Refining a minibinder against a Trichoplax diphosphatase

A valine sat at the heart of the binding site, offering a small hydrophobic foothold on a strand flanked by acidic residues. It belonged to the target, diphosphoinositol-polyphosphate diphosphatase from Trichoplax, and the binder was a helical protein of 69 residues. Every structure and binding outcome described here came from computation rather than experiment.

Target sequence: MVKTYYPDGFRKRAGCVCFRDDTEREILLVSSIKSPNSWTIPSGSVEPKEEFHQAAVREVVEEAGVKGVLGRCIGVFDYTEKKRRTTLYALLVTEMFDEWKDMDRGRKRKWFIKSNILPNLKPNERGWMCRALQIDQ

Starting binder sequence: MTREEQIELAKSSFYFYLEQARERGRISPEEFKKAFARIRRWFGRQGYDEEDVSRTLDEVLEAFLARLQ

In silico complex, binder last:
Amino acid sequence: MVKTYYPDGFRKRAGCVCFRDDTEREILLVSSIKSPNSWTIPSGSVEPKEEFHQAAVREVVEEAGVKGVLGRCIGVFDYTEKKRRTTLYALLVTEMFDEWKDMDRGRKRKWFIKSNILPNLKPNERGWMCRALQIDQ
Amino acid sequence: MTREEQIELAKSSFYFYLEQARERGRISPEEFKKAFARIRRWFGRQGYDEEDVSRTLDEVLEAFLARLQ
């Protein structure tokens, strides 16, 4: 897979904060393949000739098996230690597929109540995910 | 991304939602009404004017229904 980068060497990534309904109280996360008890925002590399919002929708289909209505850009969040820069959009989930690409790789998906989400987040990535989810540490 | 670009993306996403629902043949009128109301509220919460949101979604629905004929 060919990855794309910003001029400063940070990898271009995109994904969605996926909401169960319009209250935005529950967020869909996916399990980390390497650390299956840890959860992360579905996101991945922006491919050549792909816009950020296109990559975001593709990544949630592939990683979480969901589609929905795309909303606001939540923001751009750096994970400096790994030189990753992730653009996130809000997504109101309207469809959940029973089978999806990353399910075959053992990736799980789960709804979390936003206020209780912090201890479930992948430890090494809590910093940027907390900023993206607007959660106090 | 500009507010106008976000509106156009949301319109395309809603149109895509309607196409997927039609192809599945699984959405009842009751389920559709709930989905439509939820989507409308969600855009309103994101700062769009209520009348603009309603008009936008109605335009998408009308265009979608016109294509079924």
């Amino acid at each position: 897979m060919v990855k794309t980068y910003y001029p400063d060497g940070f990898r271009k990534r995109a994904g969605c904060v996926c909401f169960r309904d319009d209250t935005e109280r529950e967020i869909l996360l996916v399990s980390s393949i390497k650390s299956p008890n840890s959860w992360t925002i579905p996101s991945g590399s922006v491919e050549p000739k792909e816009e950020f919002h296109q990559a975001a929708v593709r990544e949630v289909v592939e990683e979480a098996g969901v589609k929905g209505v795309l909303g606001r850009c939540i923001g751009v969040f750096d994970y400096t230690e790994k030189k990753r820069r992730t653009t996130l959009y809000a997504l109101l989930v309207t469809e959940m597929f029973d089978e999806w690409k990353d399910m075959d790789r053992g990736r799980k998906r789960k709804w979390f109540i936003k206020s209780n989400i912090l201890p479930n987040l992948k430890p090494n990535e809590r910093g940027w995910m907390c900023r993206a989810l607007q959660i106090d540490q | 991304m500009t507010r106008e670009e976000q509106i156009e993306l949301a319109k395309s996403s809603f149109y895509f939602y309607l196409e997927q629902a039609r192809e599945r043949g699984r959405i009842s009128p009751e389920e559709f009404k709930k989905a439509f109301a939820r989507i409308r509220r969600w855009f309103g919460r994101q700062g769009y004017d209520e009348e603009d949101v309603s008009r936008t979604l109605d335009e998408v629905l009308e265009a979608f229904l016109a294509r079924l004929q």

That valine was the target's Val69. The binder's first helix ran past His53, Val69, Thr94 and Glu95, while its second covered Val69 and reached Asp22 and Arg72. Each variant was built on the current lead, initially the starting design, and compared with it. All substitutions were in the binder.

Were the binder to take on arginine 38 to histidine and glutamine 46 to methionine, the predicted result would be a large loss of binding. In the second helix, Arg38 had rested against the target's Asp21 and Asp22, and Gln46 had hydrogen-bonded to the backbone of Arg72. The variant had no reliable bound arrangement. Histidine is shorter and mostly uncharged, and methionine hydrogen-bonds poorly, so either could have been responsible.

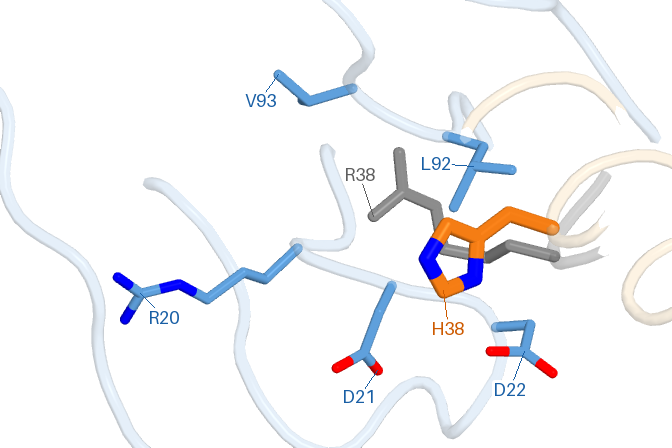
Arginine 38 to histidine near the target's Asp21 and Asp22, with the old side chain gray, the new one orange and target residues blue. Here and below, any dashes link polar atoms that lie close in one sampled model; the text follows the consensus of the predictions, so the two can differ.

Once phenylalanine 43 to tyrosine was introduced, the modelled interaction strengthened greatly. Phe43, in the second helix, had touched the target's Val69. Tyrosine kept that contact, reached Leu70 and hydrogen-bonded to its backbone, suggesting that the added hydroxyl anchored the ring to the strand. Elsewhere, binder Met1, Gln6 and Leu9 gained contacts with Cys73, Arg72 and Tyr89, respectively. This became the current lead.

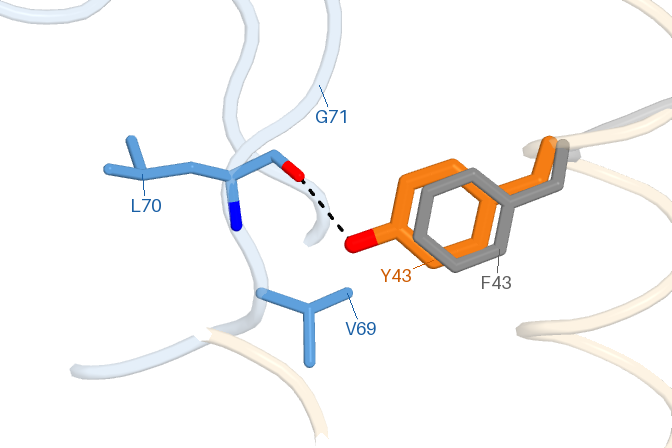
Phenylalanine 43 to tyrosine beside the target's Val69, Leu70 and Gly71.

As far as predicted binding went, phenylalanine 32 to tyrosine with tryptophan 42 to arginine was severely detrimental. Both sat in the second helix. Phe32 had no lasting target contact, whereas Trp42 had spread across the target's Val69 to Gly71 and Ala90 to Leu92, touched Asp22 and hydrogen-bonded to Glu24. No dependable complex emerged. Tryptophan's removal was the likelier cause, though this pair could not establish that.

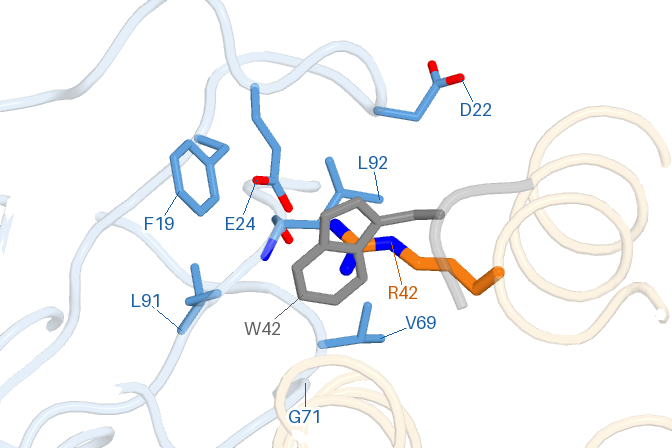
Tryptophan 42 to arginine, overlaid on the lead's pose, near the target's Val69, Leu91 and Leu92.

When alanine 10 to isoleucine and glutamate 23 to arginine were put into the first helix, predicted affinity rose. Ala10 had only grazed the target's Leu70, and neither new residue held a steady contact. Binder Gln20 gained a hydrogen bond to Lys67, and Tyr48 one to the Arg72 backbone, while Met1 and Gln6 lost their contacts. Any benefit seemed indirect and could not be assigned to either substitution. Both were carried forward.

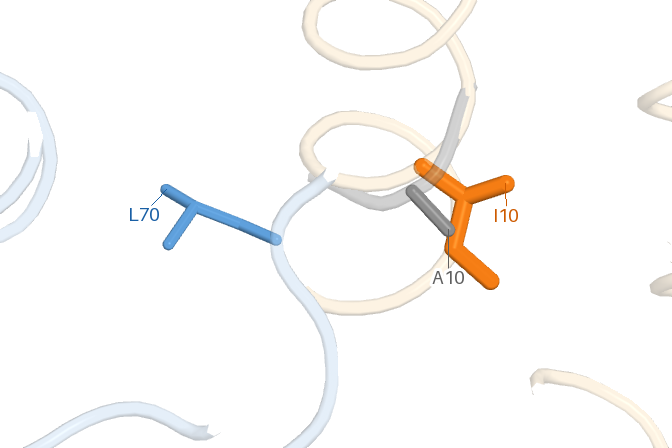
Alanine 10 to isoleucine near the target's Leu70.

Were the binder to adopt tryptophan 42 to arginine alone, the expected result would be a steep loss of binding. This change by itself left no credible docked structure. Arginine might seem suited to the target's nearby Asp22 and Glu24, but a flexible, charged chain probably could not replace a broad ring lying on valine, alanine and leucine.

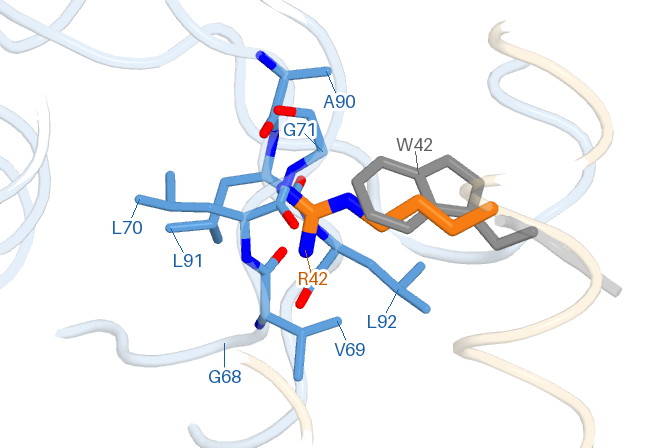
Tryptophan 42 to arginine, overlaid on the lead's pose, by the target's Val69, Ala90 and Leu92.

Once leucine 9 to tyrosine, tyrosine 17 to tryptophan and arginine 45 to glutamate were introduced, the computed interaction weakened sharply. In the first helix, Leu9 had met the target's His53 and Tyr89, and Tyr17 its Val69 and Thr94. Arg45, in the second, had formed a salt bridge with Asp22. The variant could not be placed with confidence. Crowding by larger residues and repulsion between glutamate and Asp22 were both plausible causes.

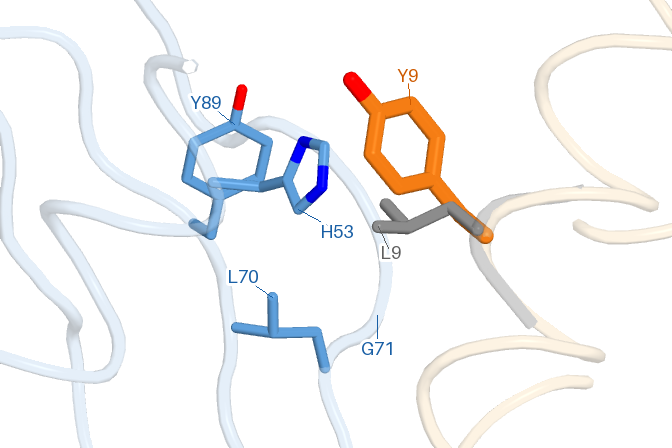
Leucine 9 to tyrosine, overlaid on the lead's pose, near the target's His53, Leu70 and Tyr89.

For predicted binding, leucine 9 to isoleucine, tyrosine 48 to phenylalanine and aspartate 58 to glycine together proved beneficial. Ile9 kept the target's His53 and exchanged Tyr89 for Leu70. Phe48, in a loop, traded tyrosine's hydrogen bond for packing against Gly71 and Arg72. Position 58, in the third helix, stayed out of contact. Binder Met1 settled against Arg72, Cys73 and Tyr89, although Gln20 lost Lys67, Arg38 lost Asp22 and Trp42 lost its bond to Glu24. Better nonpolar packing may have outweighed those losses. The trio passed into the current lead.

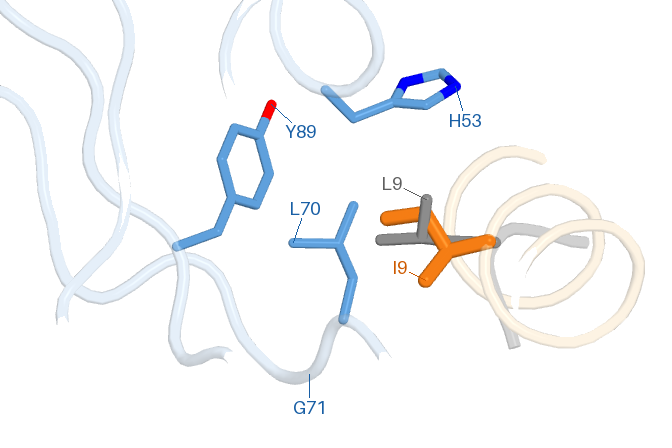
Leucine 9 to isoleucine among the target's His53, Leu70, Gly71 and Tyr89.

When arginine 55 to alanine was put into the binder, predicted affinity held about level. Neither residue engaged the target from this third-helix position, which probably explained the indifference. The current lead kept its arginine.

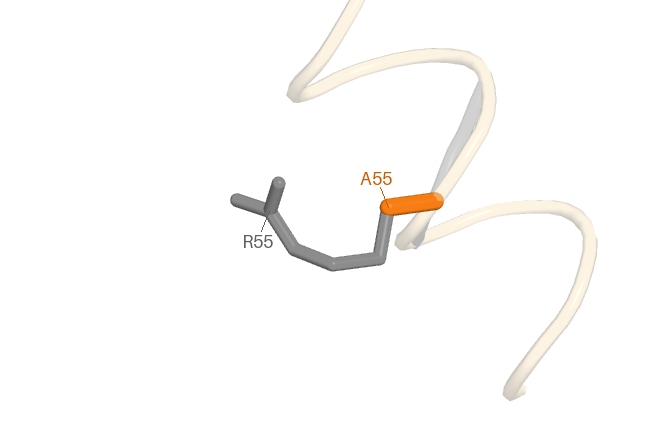
Arginine 55 to alanine, with no target residue close enough to draw.

Were the binder to take on arginine 24 to glutamate, lysine 34 to alanine and tryptophan 42 to arginine, modelled binding would drop heavily. Arg24, in the first helix, had formed a salt bridge with the target's Glu95, while Lys34, in the second, had no stable contact. Trp42 by then also hydrogen-bonded to the Val69 backbone. No trustworthy complex remained, and the known cost of replacing tryptophan masked any effect of the charge reversal.

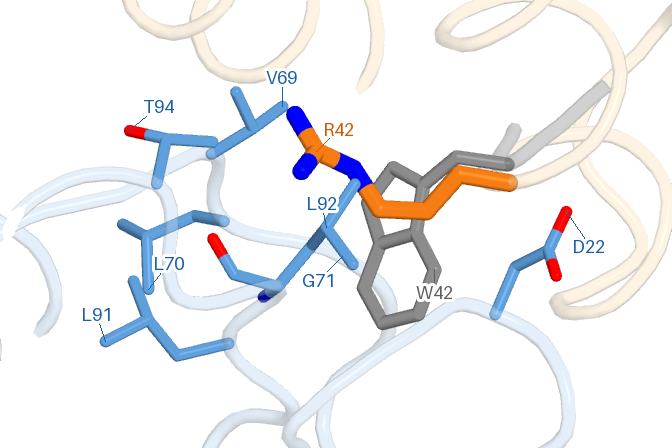
Tryptophan 42 to arginine, overlaid on the lead's pose, near the target's Asp22, Val69 and Leu92.

Once alanine 21 to leucine was introduced, the predicted interaction strengthened. Neither side chain made steady target contact from this first-helix position, but binder Arg23 gained a salt bridge with the target's Glu95. Leucine may have adjusted how the helix sat, though the contacts did not show how. This became the current lead.

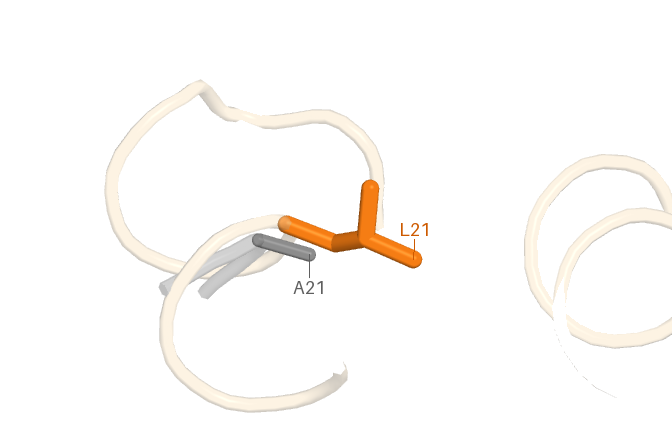
Alanine 21 to leucine, with no target residue near enough to show.

As for expected binding, arginine 40 to lysine with tryptophan 42 to arginine was highly detrimental. Arg40, in the second helix, had no regular target partner, and lysine preserved its charge. Losing the tryptophan ring was probably enough to explain why no convincing complex formed.

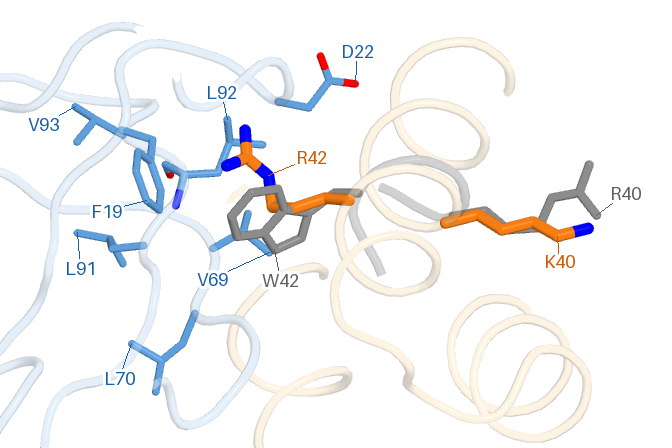
Tryptophan 42 to arginine and arginine 40 to lysine, overlaid on the lead's pose, with the target's Asp22, Val69 and Leu92.

When glutamine 20 to leucine, arginine 24 to glutamate and tryptophan 42 to arginine were put in, computed affinity fell steeply. Gln20 had hydrogen-bonded to the side chain and backbone of the target's Thr94, which a leucine side chain cannot do, while Arg24 by then only brushed Thr94 and Glu95. The binder's placement became uncertain, as it had with the tryptophan substitution alone.

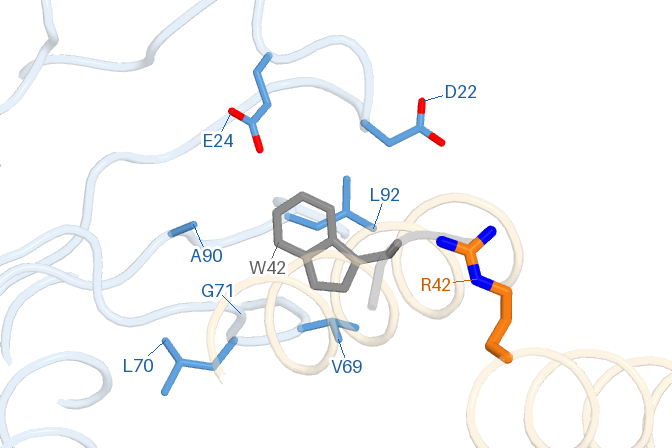
Tryptophan 42 to arginine, overlaid on the lead's pose, beside the target's Glu24, Val69 and Ala90.

Were the binder to carry glutamate 19 to glutamine, lysine 34 to alanine and tryptophan 42 to arginine, a major loss of binding would be predicted. Neither Glu19, in the first helix, nor Lys34 had held the target, so the lack of a reliable complex again pointed to tryptophan's removal.

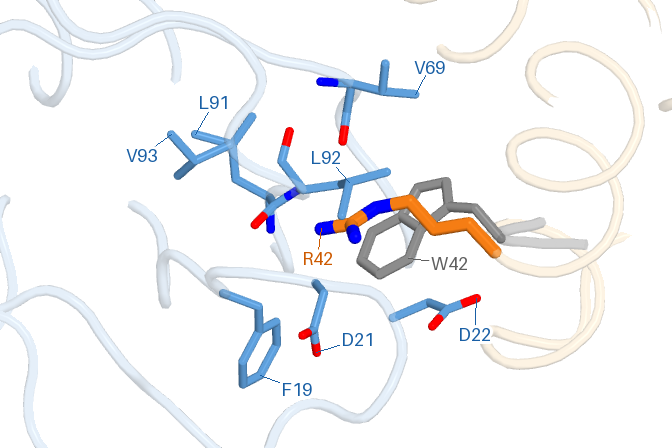
Tryptophan 42 to arginine, overlaid on the lead's pose, near the target's Phe19, Val69 and Leu91.

Once serine 13 to glutamate, glutamine 20 to arginine and arginine 23 to proline were introduced, the modelled interaction weakened drastically. These first-helix residues had bonded to the target's Leu70 backbone, Thr94 and Glu95, respectively, and the variant found no secure binding position. Glutamate may have crowded serine's place against Val69, arginine may have spoiled the Thr94 bonds, and proline both removed a charge and risked breaking the helix.

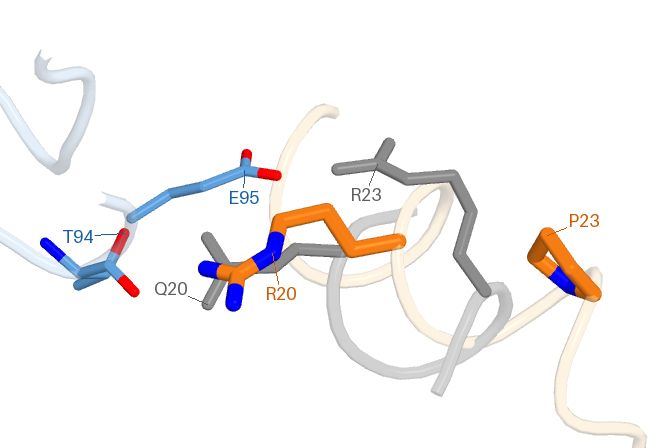
Glutamine 20 to arginine and arginine 23 to proline, overlaid on the lead's pose, by the target's Thr94 and Glu95.

In terms of predicted binding, lysine 34 to alanine with tryptophan 42 to arginine was strongly detrimental. The complex was again poorly defined. Trimming a lysine that had no steady contact evidently did not offset the loss of the ring over the target's Val69 and Leu92.

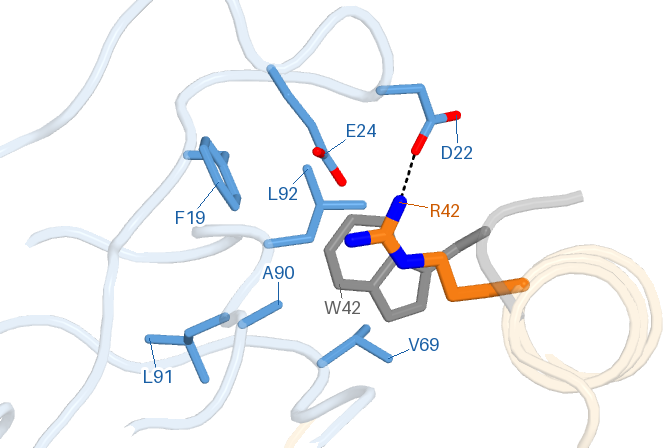
Tryptophan 42 to arginine near the target's Asp22, Val69 and Leu92.

When arginine 41 to lysine, tyrosine 43 to tryptophan and arginine 45 to tyrosine were put into the second helix, predicted affinity fell a long way. Both arginines had formed salt bridges with the target's Asp22, and Tyr43 had bonded to the Leu70 backbone. No arrangement was credible afterwards. Lysine kept one charge, but losing the other, or exchanging tyrosine's hydroxyl for a bulkier ring, could have been costly.

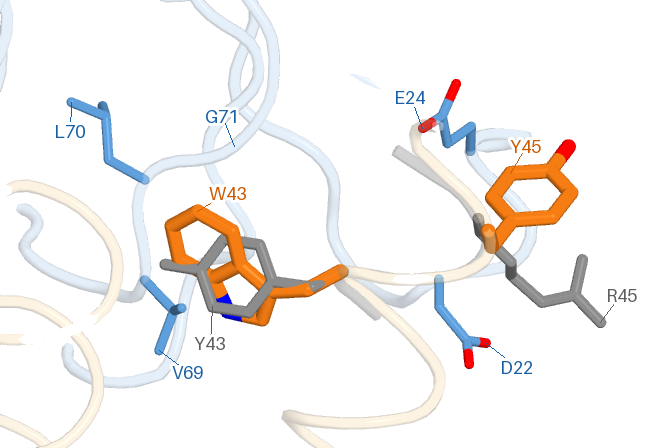
Tyrosine 43 to tryptophan and arginine 45 to tyrosine, overlaid on the lead's pose, near the target's Asp22, Val69 and Leu70.

Were the binder to take on tryptophan 42 to arginine and leucine 68 to arginine, expected binding would suffer greatly. Leu68, in the third helix, had no sustained target contact. The absence of a dependable complex most likely reflected, once more, the vacated hydrophobic patch.

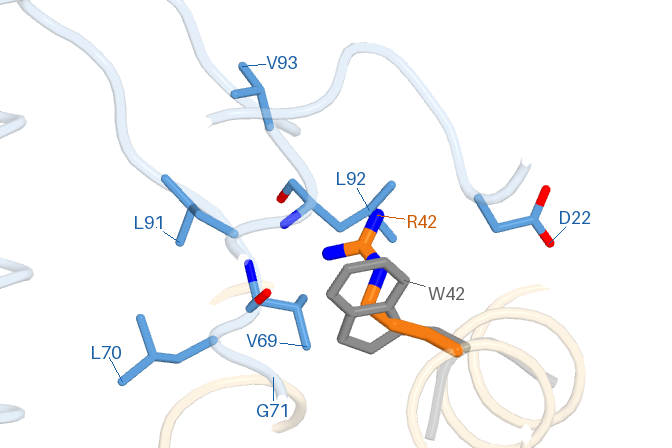
Tryptophan 42 to arginine, overlaid on the lead's pose, by the target's Val69, Leu91 and Leu92.

The best design was therefore the lead that gained Leu21, which also carried Ile9, Ile10, Arg23, Tyr43, Phe48 and Gly58. Its interface was modelled with confidence, and its predicted binding far surpassed that of the starting design.

Final binder sequence: MTREEQIEIIKSSFYFYLEQLRRRGRISPEEFKKAFARIRRWYGRQGFDEEDVSRTLGEVLEAFLARLQ

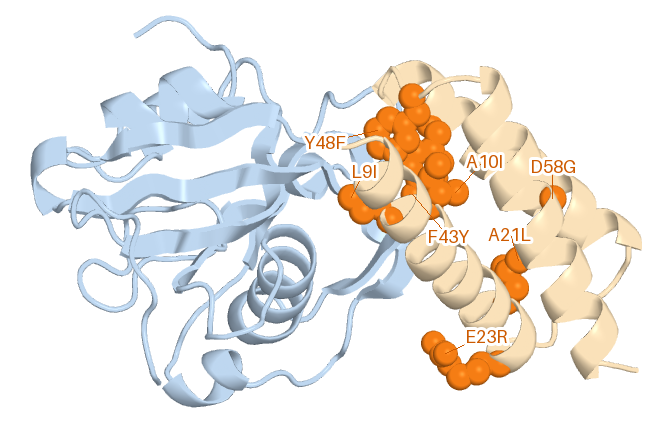
The final complex, with the target pale blue, the binder pale orange and side chains differing from the start as orange spheres.

Above all, the predictions favored two aromatic residues on the binder's second helix: tryptophan at 42, covering the target's Val69, Gly71 and Ala90 to Leu92, and tyrosine at 43, bonding to the Leu70 backbone. Around them, the preferred design placed nonpolar Ile9 against His53 and Leu70, Tyr17 against Val69 and Thr94, and Phe48 against Gly71 and Arg72. Small Ser13 bonded to Leu70, polar Gln20 and Gln46 to Thr94 and Arg72, and positive Arg41 and Arg45 paired with Asp22, as Arg23 did with Glu95. Those supporting positions were never changed individually, so their requirements remained less certain. Leucine at 21 helped without steady target contact. The predictions argued most clearly against arginine at 42, and more tentatively against larger residues at 9, 13, 17 or 43, removing positive charge near Asp22, and proline in the first helix.